Substitutions in a minibinder against a Caloramator DUF324 protein

The target was a DUF324 domain-containing protein from Caloramator. Its site was a largely helical surface combining methionines and isoleucines with polar and charged side chains. No experiment was performed; all structures and effects on binding were computed predictions.

Target sequence: MVKKVYEIVIEIKTPFIISSGNIEGEMIDKATVKMNNKPFIPGSTLKGKVRDNLLMILKSKLNEDKAEELVSRLFGSKGYCPSKIYFTDLLPEEEKGTNVRYGVAIDRFRKVSKDKALYSFETADIGIYKGKVEAYIDEEIDLEELIMAFKMIDFIGGSKSRGCGRCKVDIREVKA

Starting 80-residue minibinder: DEKRRLRRLEKKVKRMSRRRLERELKRLIRQYRRLVENNASEEEKQEVLETIRIYLRAFVDRGSYNAKRFLQEFARVKRQ

Folding the sequences together gives this model.
């Protein structure tokens, strides 16, 4: 196995939403995750997208069973195989906040709402978010294909159909 | 010879626009499909695969849009 450390830079081009579940006591229906009241990108979100992309790449070259085996050895699988790739959270490079937007949902069939059915969502600001990845990579995995799996990410978070979360991912090796 | 050809190709793709890379990728995937359908040698198929990898890497370096579609289409062709 080869140990590699990468710096990850994500340029968010449109506001994004990464929801963690219900937000008790808030009037916002869907809110992006925050750390110390600042928006961020959880490492787990990036890990999942890289895993899916690497699997797709490996399936183009290898037997599906072998591709799934290699991906599971790197990213882990439930119960039997611990992850060998570790993501930090990706934090904003500069001060960033969030914005609340409102959408209108009208139940035309029932017309039971006396007020318009409004839903609200809170997006994180665009710009640069940074983090690190430490990986212990099996020699059977081509490092250039792993890097390509990062670079193939073109959006993060939810509401892609509303144009949310468009991004560009850069990755570079960090000297030990 | 083969290594020199691949190095020359790598330099060539660095100068290509993303749109041209996309057109060449579509062409190369169709070529690979025909090789599979015609039971071409593994050597012929591998040569086209190596070319596809070089073009795809260059395409992804210029942006990620549509990269997944090319991989998905390629995976379908491989499964035939």
């Amino acid at each position: 196995m080869v140990k590699k450390v990468y710096e990850i830079v994500i340029e968010i081009k449109t506001p994004f939403i990464i929801s963690s579940g219900n937000i008790e006591g808030e009037m916002i229906d869907k809110a992006t995750v925050k750390m110390n009241n600042k928006p961020f990108i959880p490492g787990s979100t990036l890990k999942g997208k890289v895993r899916d992309n690497l699997l797709m790449i490996l399936k183009s070259k290898l037997n599906e069973d072998k591709a799934e085996e290699l991906v599971s050895r790197l990213f882990g699988s439930k119960g039997y195989c611990p992850s060998k790739i570790y993501f930090t959270d990706l934090l904003p490079e500069e001060e960033k906040g969030t914005n609340v937007r409102y959408g209108v949902a009208i139940d035309r069939f029932r017309k039971v709402s006396k007020d318009k059915a409004l839903y609200s969502f809170e997006t994180a600001d665009i710009g640069i978010y940074k983090g690190k990845v430490e990986a212990y990579i099996d020699e059977e995995i081509d490092l250039e294909e792993l890097i390509m799996a990062f670079k193939m990410i073109d959006f993060i978070g939810g509401s892609k159909s509303r144009g949310c979360g468009r991004c560009k991912v850069d990755i570079r090796e960090v000297k030990a | 010879d083969e290594k020199r050809r691949l190095r020359r190709l790598e330099k060539k793709v660095k100068r290509m626009s993303r749109r041209r890379l996309e057109r060449e990728l579509k062409r190369l995937i169709r070529q690979y499909r025909r090789l599979v359908e015609n039971n071409a040698s593994e050597e012929e198929k591998q040569e086209v695969l190596e070319t596809i990898r070089i073009y795809l890497r260059a395409f992804v370096d210029r942006g990620s849009y549509n990269a997944k579609r090319f991989l998905q289409e390629f995976a379908r062709v491989k499964r035939q």

Each round altered the best design so far, called the template, and was judged against it. All substitutions were in the binder.

For Ala75Ile, in helix 4, the predicted verdict on binding was favorable. The starting design could not be placed reliably on the target, whereas the new isoleucine rested against target Met56, Lys59 and Ser60. The larger nonpolar side chain probably supplied a foothold that alanine was too short to provide. This variant became the template.

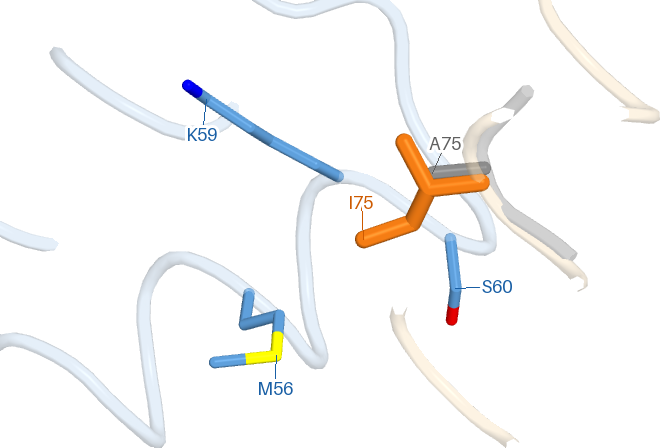
Ala75Ile, with the old side chain in gray, the new one in orange and target Met56, Lys59 and Ser60 in blue. Dashes in these pictures mark polar contacts in a single prediction; the description keeps to bonds found in a majority of the models.

Round two introduced Asp1Ser/Lys68Arg/Leu71Met/Arg79His, and the modelled outcome was an improvement. In helix 4, binder Lys68 had sat near the like-charged target Lys49; arginine instead hydrogen-bonded to target Asn53, keeping the packing on Met56 and Met152. Binder His79 gave up a salt bridge to target Glu64, but replaced a like-charge approach to target Lys59 with a hydrogen bond to its backbone. Binder Met71 covered target Met56, Ile57 and Met152 as leucine had, and position 1 made no lasting contact. Reduced repulsion may have helped, although no substitution was isolated. All four were kept.

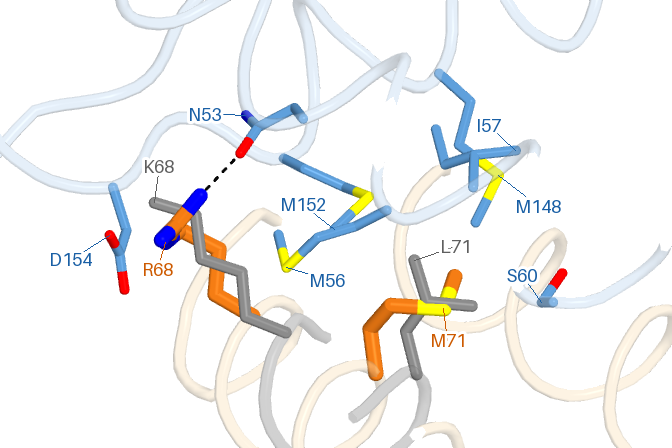
Leu71Met and Lys68Arg among target residues including Asn53, Met56, Ile57 and Met152.

Arg57Glu, in helix 3, was computed to be a large loss for binding. The arginine had formed a salt bridge with target Glu144, and the variant had no dependable placement. Reversing the charge beside an acidic patch probably turned attraction into repulsion. The template was retained.

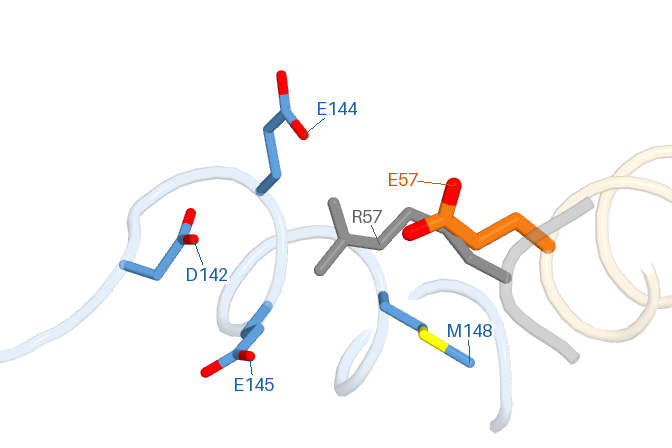
Arg57Glu beside target Asp142, Glu144, Glu145 and Met148.

When Ala67Asp/Ile75Phe/His79Trp was applied to helix 4, predicted binding fell sharply. Binder Ala67 had grazed target Met152, Ile75 had lain against target Met56, and His79 had bonded to the backbone of target Lys59. No reliable complex emerged. A charge near methionine or the added aromatic bulk could have been responsible, and the set was discarded.

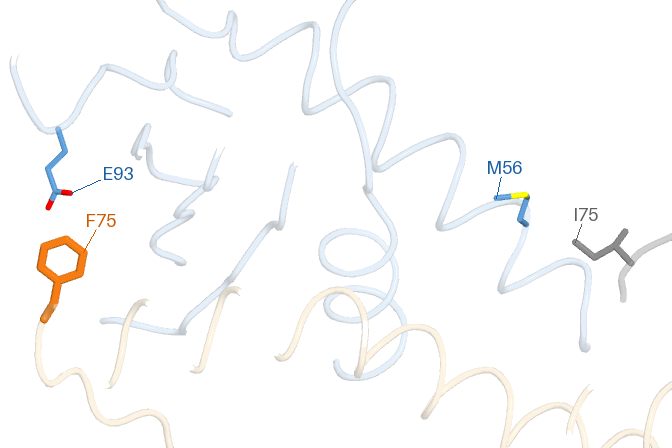
Ile75Phe laid onto the template's pose, with target Met56 and Glu93.

The binder carrying Leu56Trp/Arg68Leu/Lys78Asp underperformed the template in modelled binding. It adopted a different pose, with binder position 56, in helix 3, moving from target Met148 to Asn53, Met56 and Met152. Binder Leu68 met target Ser161 in place of the arginine's partners, and binder Asp78 formed a salt bridge with target Arg101 where lysine had touched Ser60. These contacts apparently did not compensate for the former arrangement, and none of the substitutions was kept.

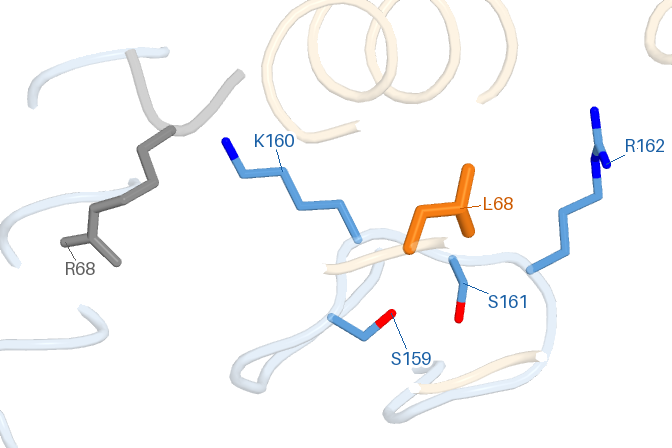
Arg68Leu with the old binder laid onto the new pose, near target Ser159, Lys160, Ser161 and Arg162.

As for Val77Ile, in helix 4, the variant was predicted to bind much more tightly. Neither side chain touched the target consistently. Elsewhere, binder Arg53, Ile75 and His79 gained packing on target Ser60, Lys59 and Asn63, respectively, while binder Arg57 lost its bridge to target Glu144. The contacts did not readily explain so large a gain, which may have been indirect. The substitution entered the template.

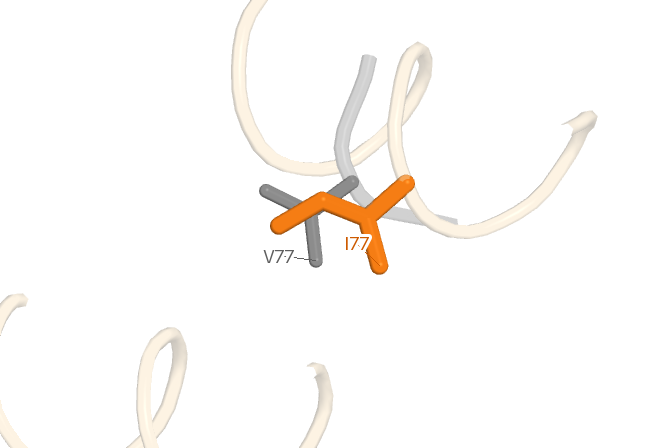
Val77Ile, with no target residue near enough to be drawn.

For Arg57Gln/Asp61Ser/Arg68Asp/Ile75Leu, the computed verdict was strongly unfavorable. In the template, binder Arg57 paired with target Asp142 and Glu145, binder Asp61 with target Lys151, and binder Arg68 with target Asn53. The set removed the side chains making these polar links and reshaped the foothold at position 75, leaving no convincing pose. The individual effects could not be separated, and the template stood.

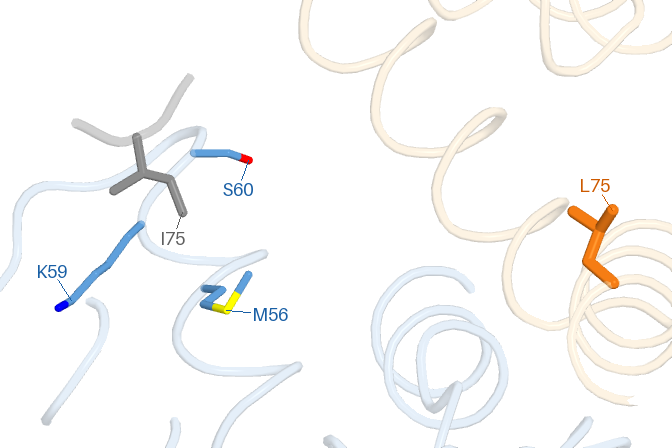
Ile75Leu laid onto the template's pose, with target Met56, Lys59 and Ser60.

Round eight introduced Leu49Ala/Asp61Gln/Met71Lys, and the predicted outcome was a steep decline. Binder Leu49 had only brushed target Ser60, but Asp61 had bridged to target Lys151, and Met71 had nestled against target Met56, Ile57 and Met152. Placing a charged lysine on that nonpolar patch was a plausible cost, though it was not tested alone. The variant could not be positioned with confidence and was dropped.

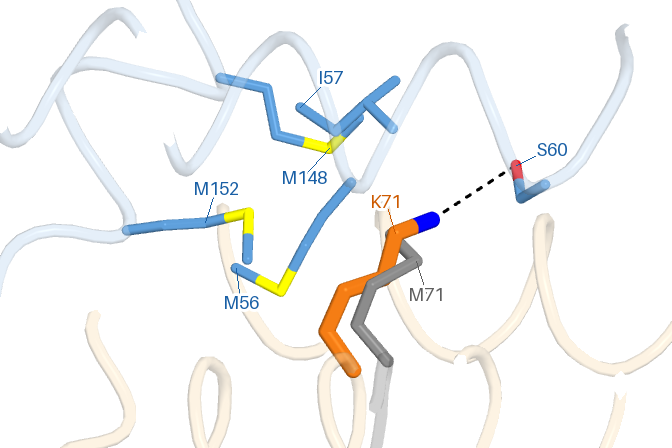
Met71Lys among target Met56, Ile57, Ser60, Met148 and Met152.

Arg68Leu alone amounted to a loss for modelled binding. Leucine preserved the packing on target Met56 but could not hydrogen-bond to Asn53, and a restored bridge from binder Arg57 to target Glu144 did not make up the difference. This suggested that the polar tip of Arg68 contributed something beyond packing. Arginine stayed.

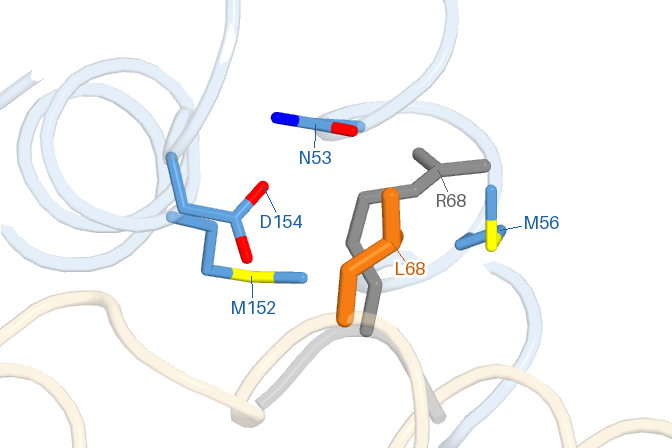
Arg68Leu with target Asn53, Met56, Met152 and Asp154.

When Tyr65Gln was applied to the loop between helices 3 and 4, expected binding dropped greatly. Neither residue made a stable target contact, yet the pose shifted. Binder Arg57 lost its bridge to target Asp142, and binder Ser64 lost both its packing on target Met152 and its hydrogen bond to the backbone of target Ile153. The tyrosine, which was retained, may have supported the loop's shape.

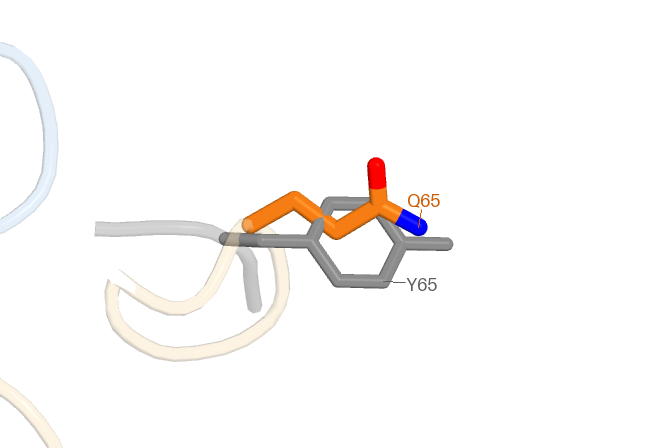
Tyr65Gln with the old binder laid onto the new pose and no target residue close enough to draw.

The binder carrying only Asp61Gln, in helix 3, fell short of the template in predicted binding. The salt bridge to target Lys151 dwindled to a glancing contact. Binder Arg57 gained a bridge to target Glu144 and binder Arg68 reached target Met152, but packing on target Met148 and Asp154 was reduced. Glutamine appeared to surrender the charge pairing while offering little in its place, and it was not adopted.

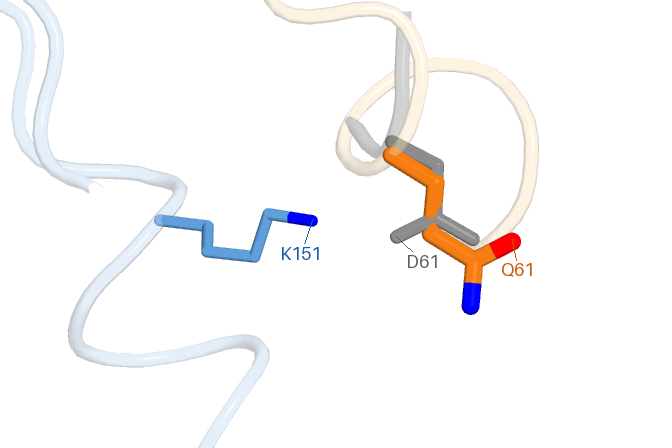
Asp61Gln beside target Lys151.

As for Arg53Lys, also in helix 3, the variant was modelled to bind far more loosely. The arginine had lain along target Ser60 and Lys61, despite the latter's like charge, hydrogen-bonding to Ser60 and pairing with target Glu145. Lysine held none of these contacts, and binder Arg57 and Met71 also lost some of theirs. Positive charge alone seemed insufficient without arginine's longer reach and broad guanidinium group. The template was unchanged.

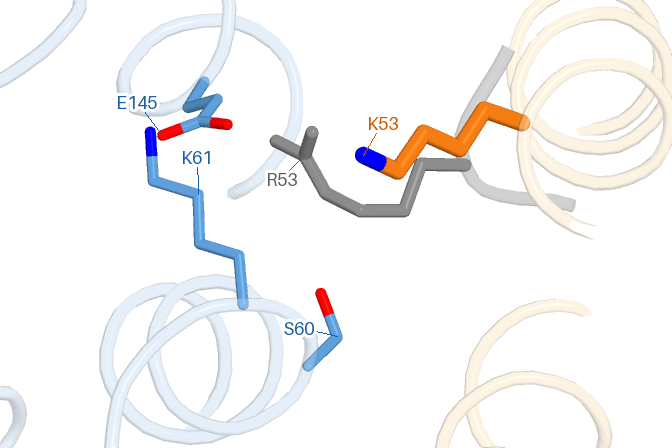
Arg53Lys with target Ser60, Lys61 and Glu145.

For Leu49Gly/Val60Ile/Asp61Leu, all in helix 3, the predicted verdict was favorable. Binder Gly49 gave up a marginal contact, and binder Ile60 met target Met148, Lys151 and Met152 as valine had, with more bulk. Binder Leu61 traded the Lys151 salt bridge for packing on target Glu144 and Met148. Meanwhile, binder Arg57 regained target Glu144, and binder Arg53 lost its hydrogen bond and salt bridge. Fuller nonpolar coverage around target Met148 may have repaid the lost charge pairing in a way glutamine had not, although no single substitution could be credited. All three were carried forward.

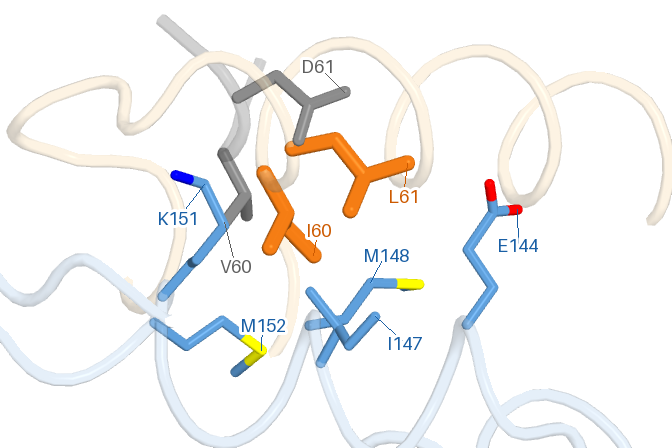
Val60Ile and Asp61Leu with target Glu144, Ile147, Met148, Lys151 and Met152.

Round fourteen introduced Arg53Leu/Ile60Ser/Leu61Val/Tyr65Phe, and the computed outcome was a decline. The binder sat differently, with its Leu53 only skimming the target and its Val61 making no lasting contact. Binder position 60 moved from the target's Met148 patch to target Met56 and Ser60, while binder Phe65 met target Lys61. Shorter side chains along helix 3 may have loosened the former arrangement. The set was rejected.

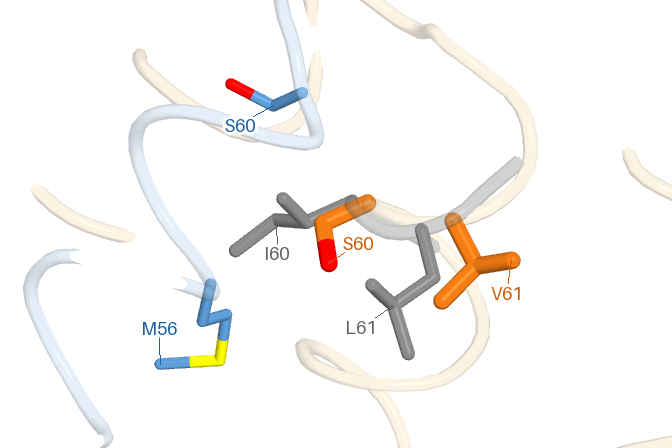
Ile60Ser and Leu61Val with the old binder laid onto the new pose, near target Met56 and Ser60.

Phe74Gln, in helix 4, represented a large loss for predicted binding. The ring had rested on target Ser60, whereas glutamine found no consistent partner. The pose shifted, bringing binder Ile29 and Tyr32 onto target Ser60 and Lys61, while binder Arg53 left Ser60 and binder Arg57 lost its bridges to target Asp142 and Glu145. The ring probably helped to seat both interface helices, and it was kept.

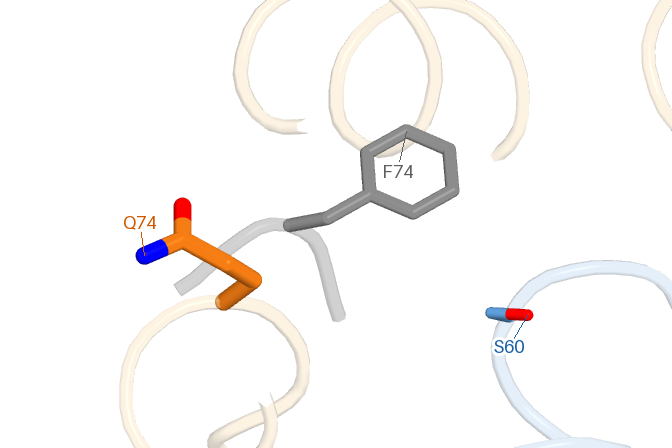
Phe74Gln beside target Ser60.

The best design overall came from round thirteen and carried Asp1Ser/Leu49Gly/Val60Ile/Asp61Leu/Lys68Arg/Leu71Met/Ala75Ile/Val77Ile/Arg79His. It had a confidently modelled interface and was predicted to bind far better than the starting design.

Final sequence: SEKRRLRRLEKKVKRMSRRRLERELKRLIRQYRRLVENNASEEEKQEVGETIRIYLRAFILRGSYNARRFMQEFIRIKHQ

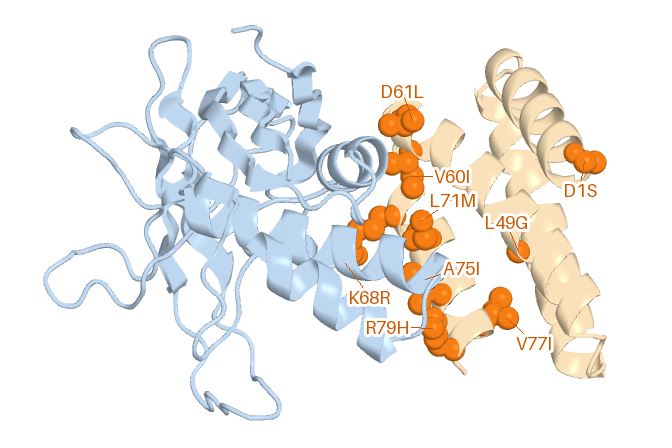
The whole final complex, with the target in pale blue, the binder in pale orange and side chains that differ from the start as orange spheres.

Taken together, the predictions favored a binder whose helices 3 and 4 laid nonpolar side chains across the target's methionines. Binder Ile60 and Leu61 covered the area around target Met148, Met71 lay on target Ile57 and Met152, and Phe74 and Ile75 covered the stretch from target Met56 to Ser60. Around this core, they favored binder Arg57 facing target Asp142, Glu144 and Glu145, Arg53 along target Ser60 and Lys61, and hydrogen bonds from binder Arg68 and His79 to target Asn53 and the Lys59 backbone. Binder Tyr65 and Ile77 were preferred despite little or no direct contact.

The predictions argued against an acid at binder position 57, lysine at 53, leucine at 68, and glutamine at 61, 65 or 74. Lysine at 71, serine at 60 and larger aromatics at 75 and 79 also appeared in poorer designs, but only alongside other substitutions, so the case for avoiding them was less certain.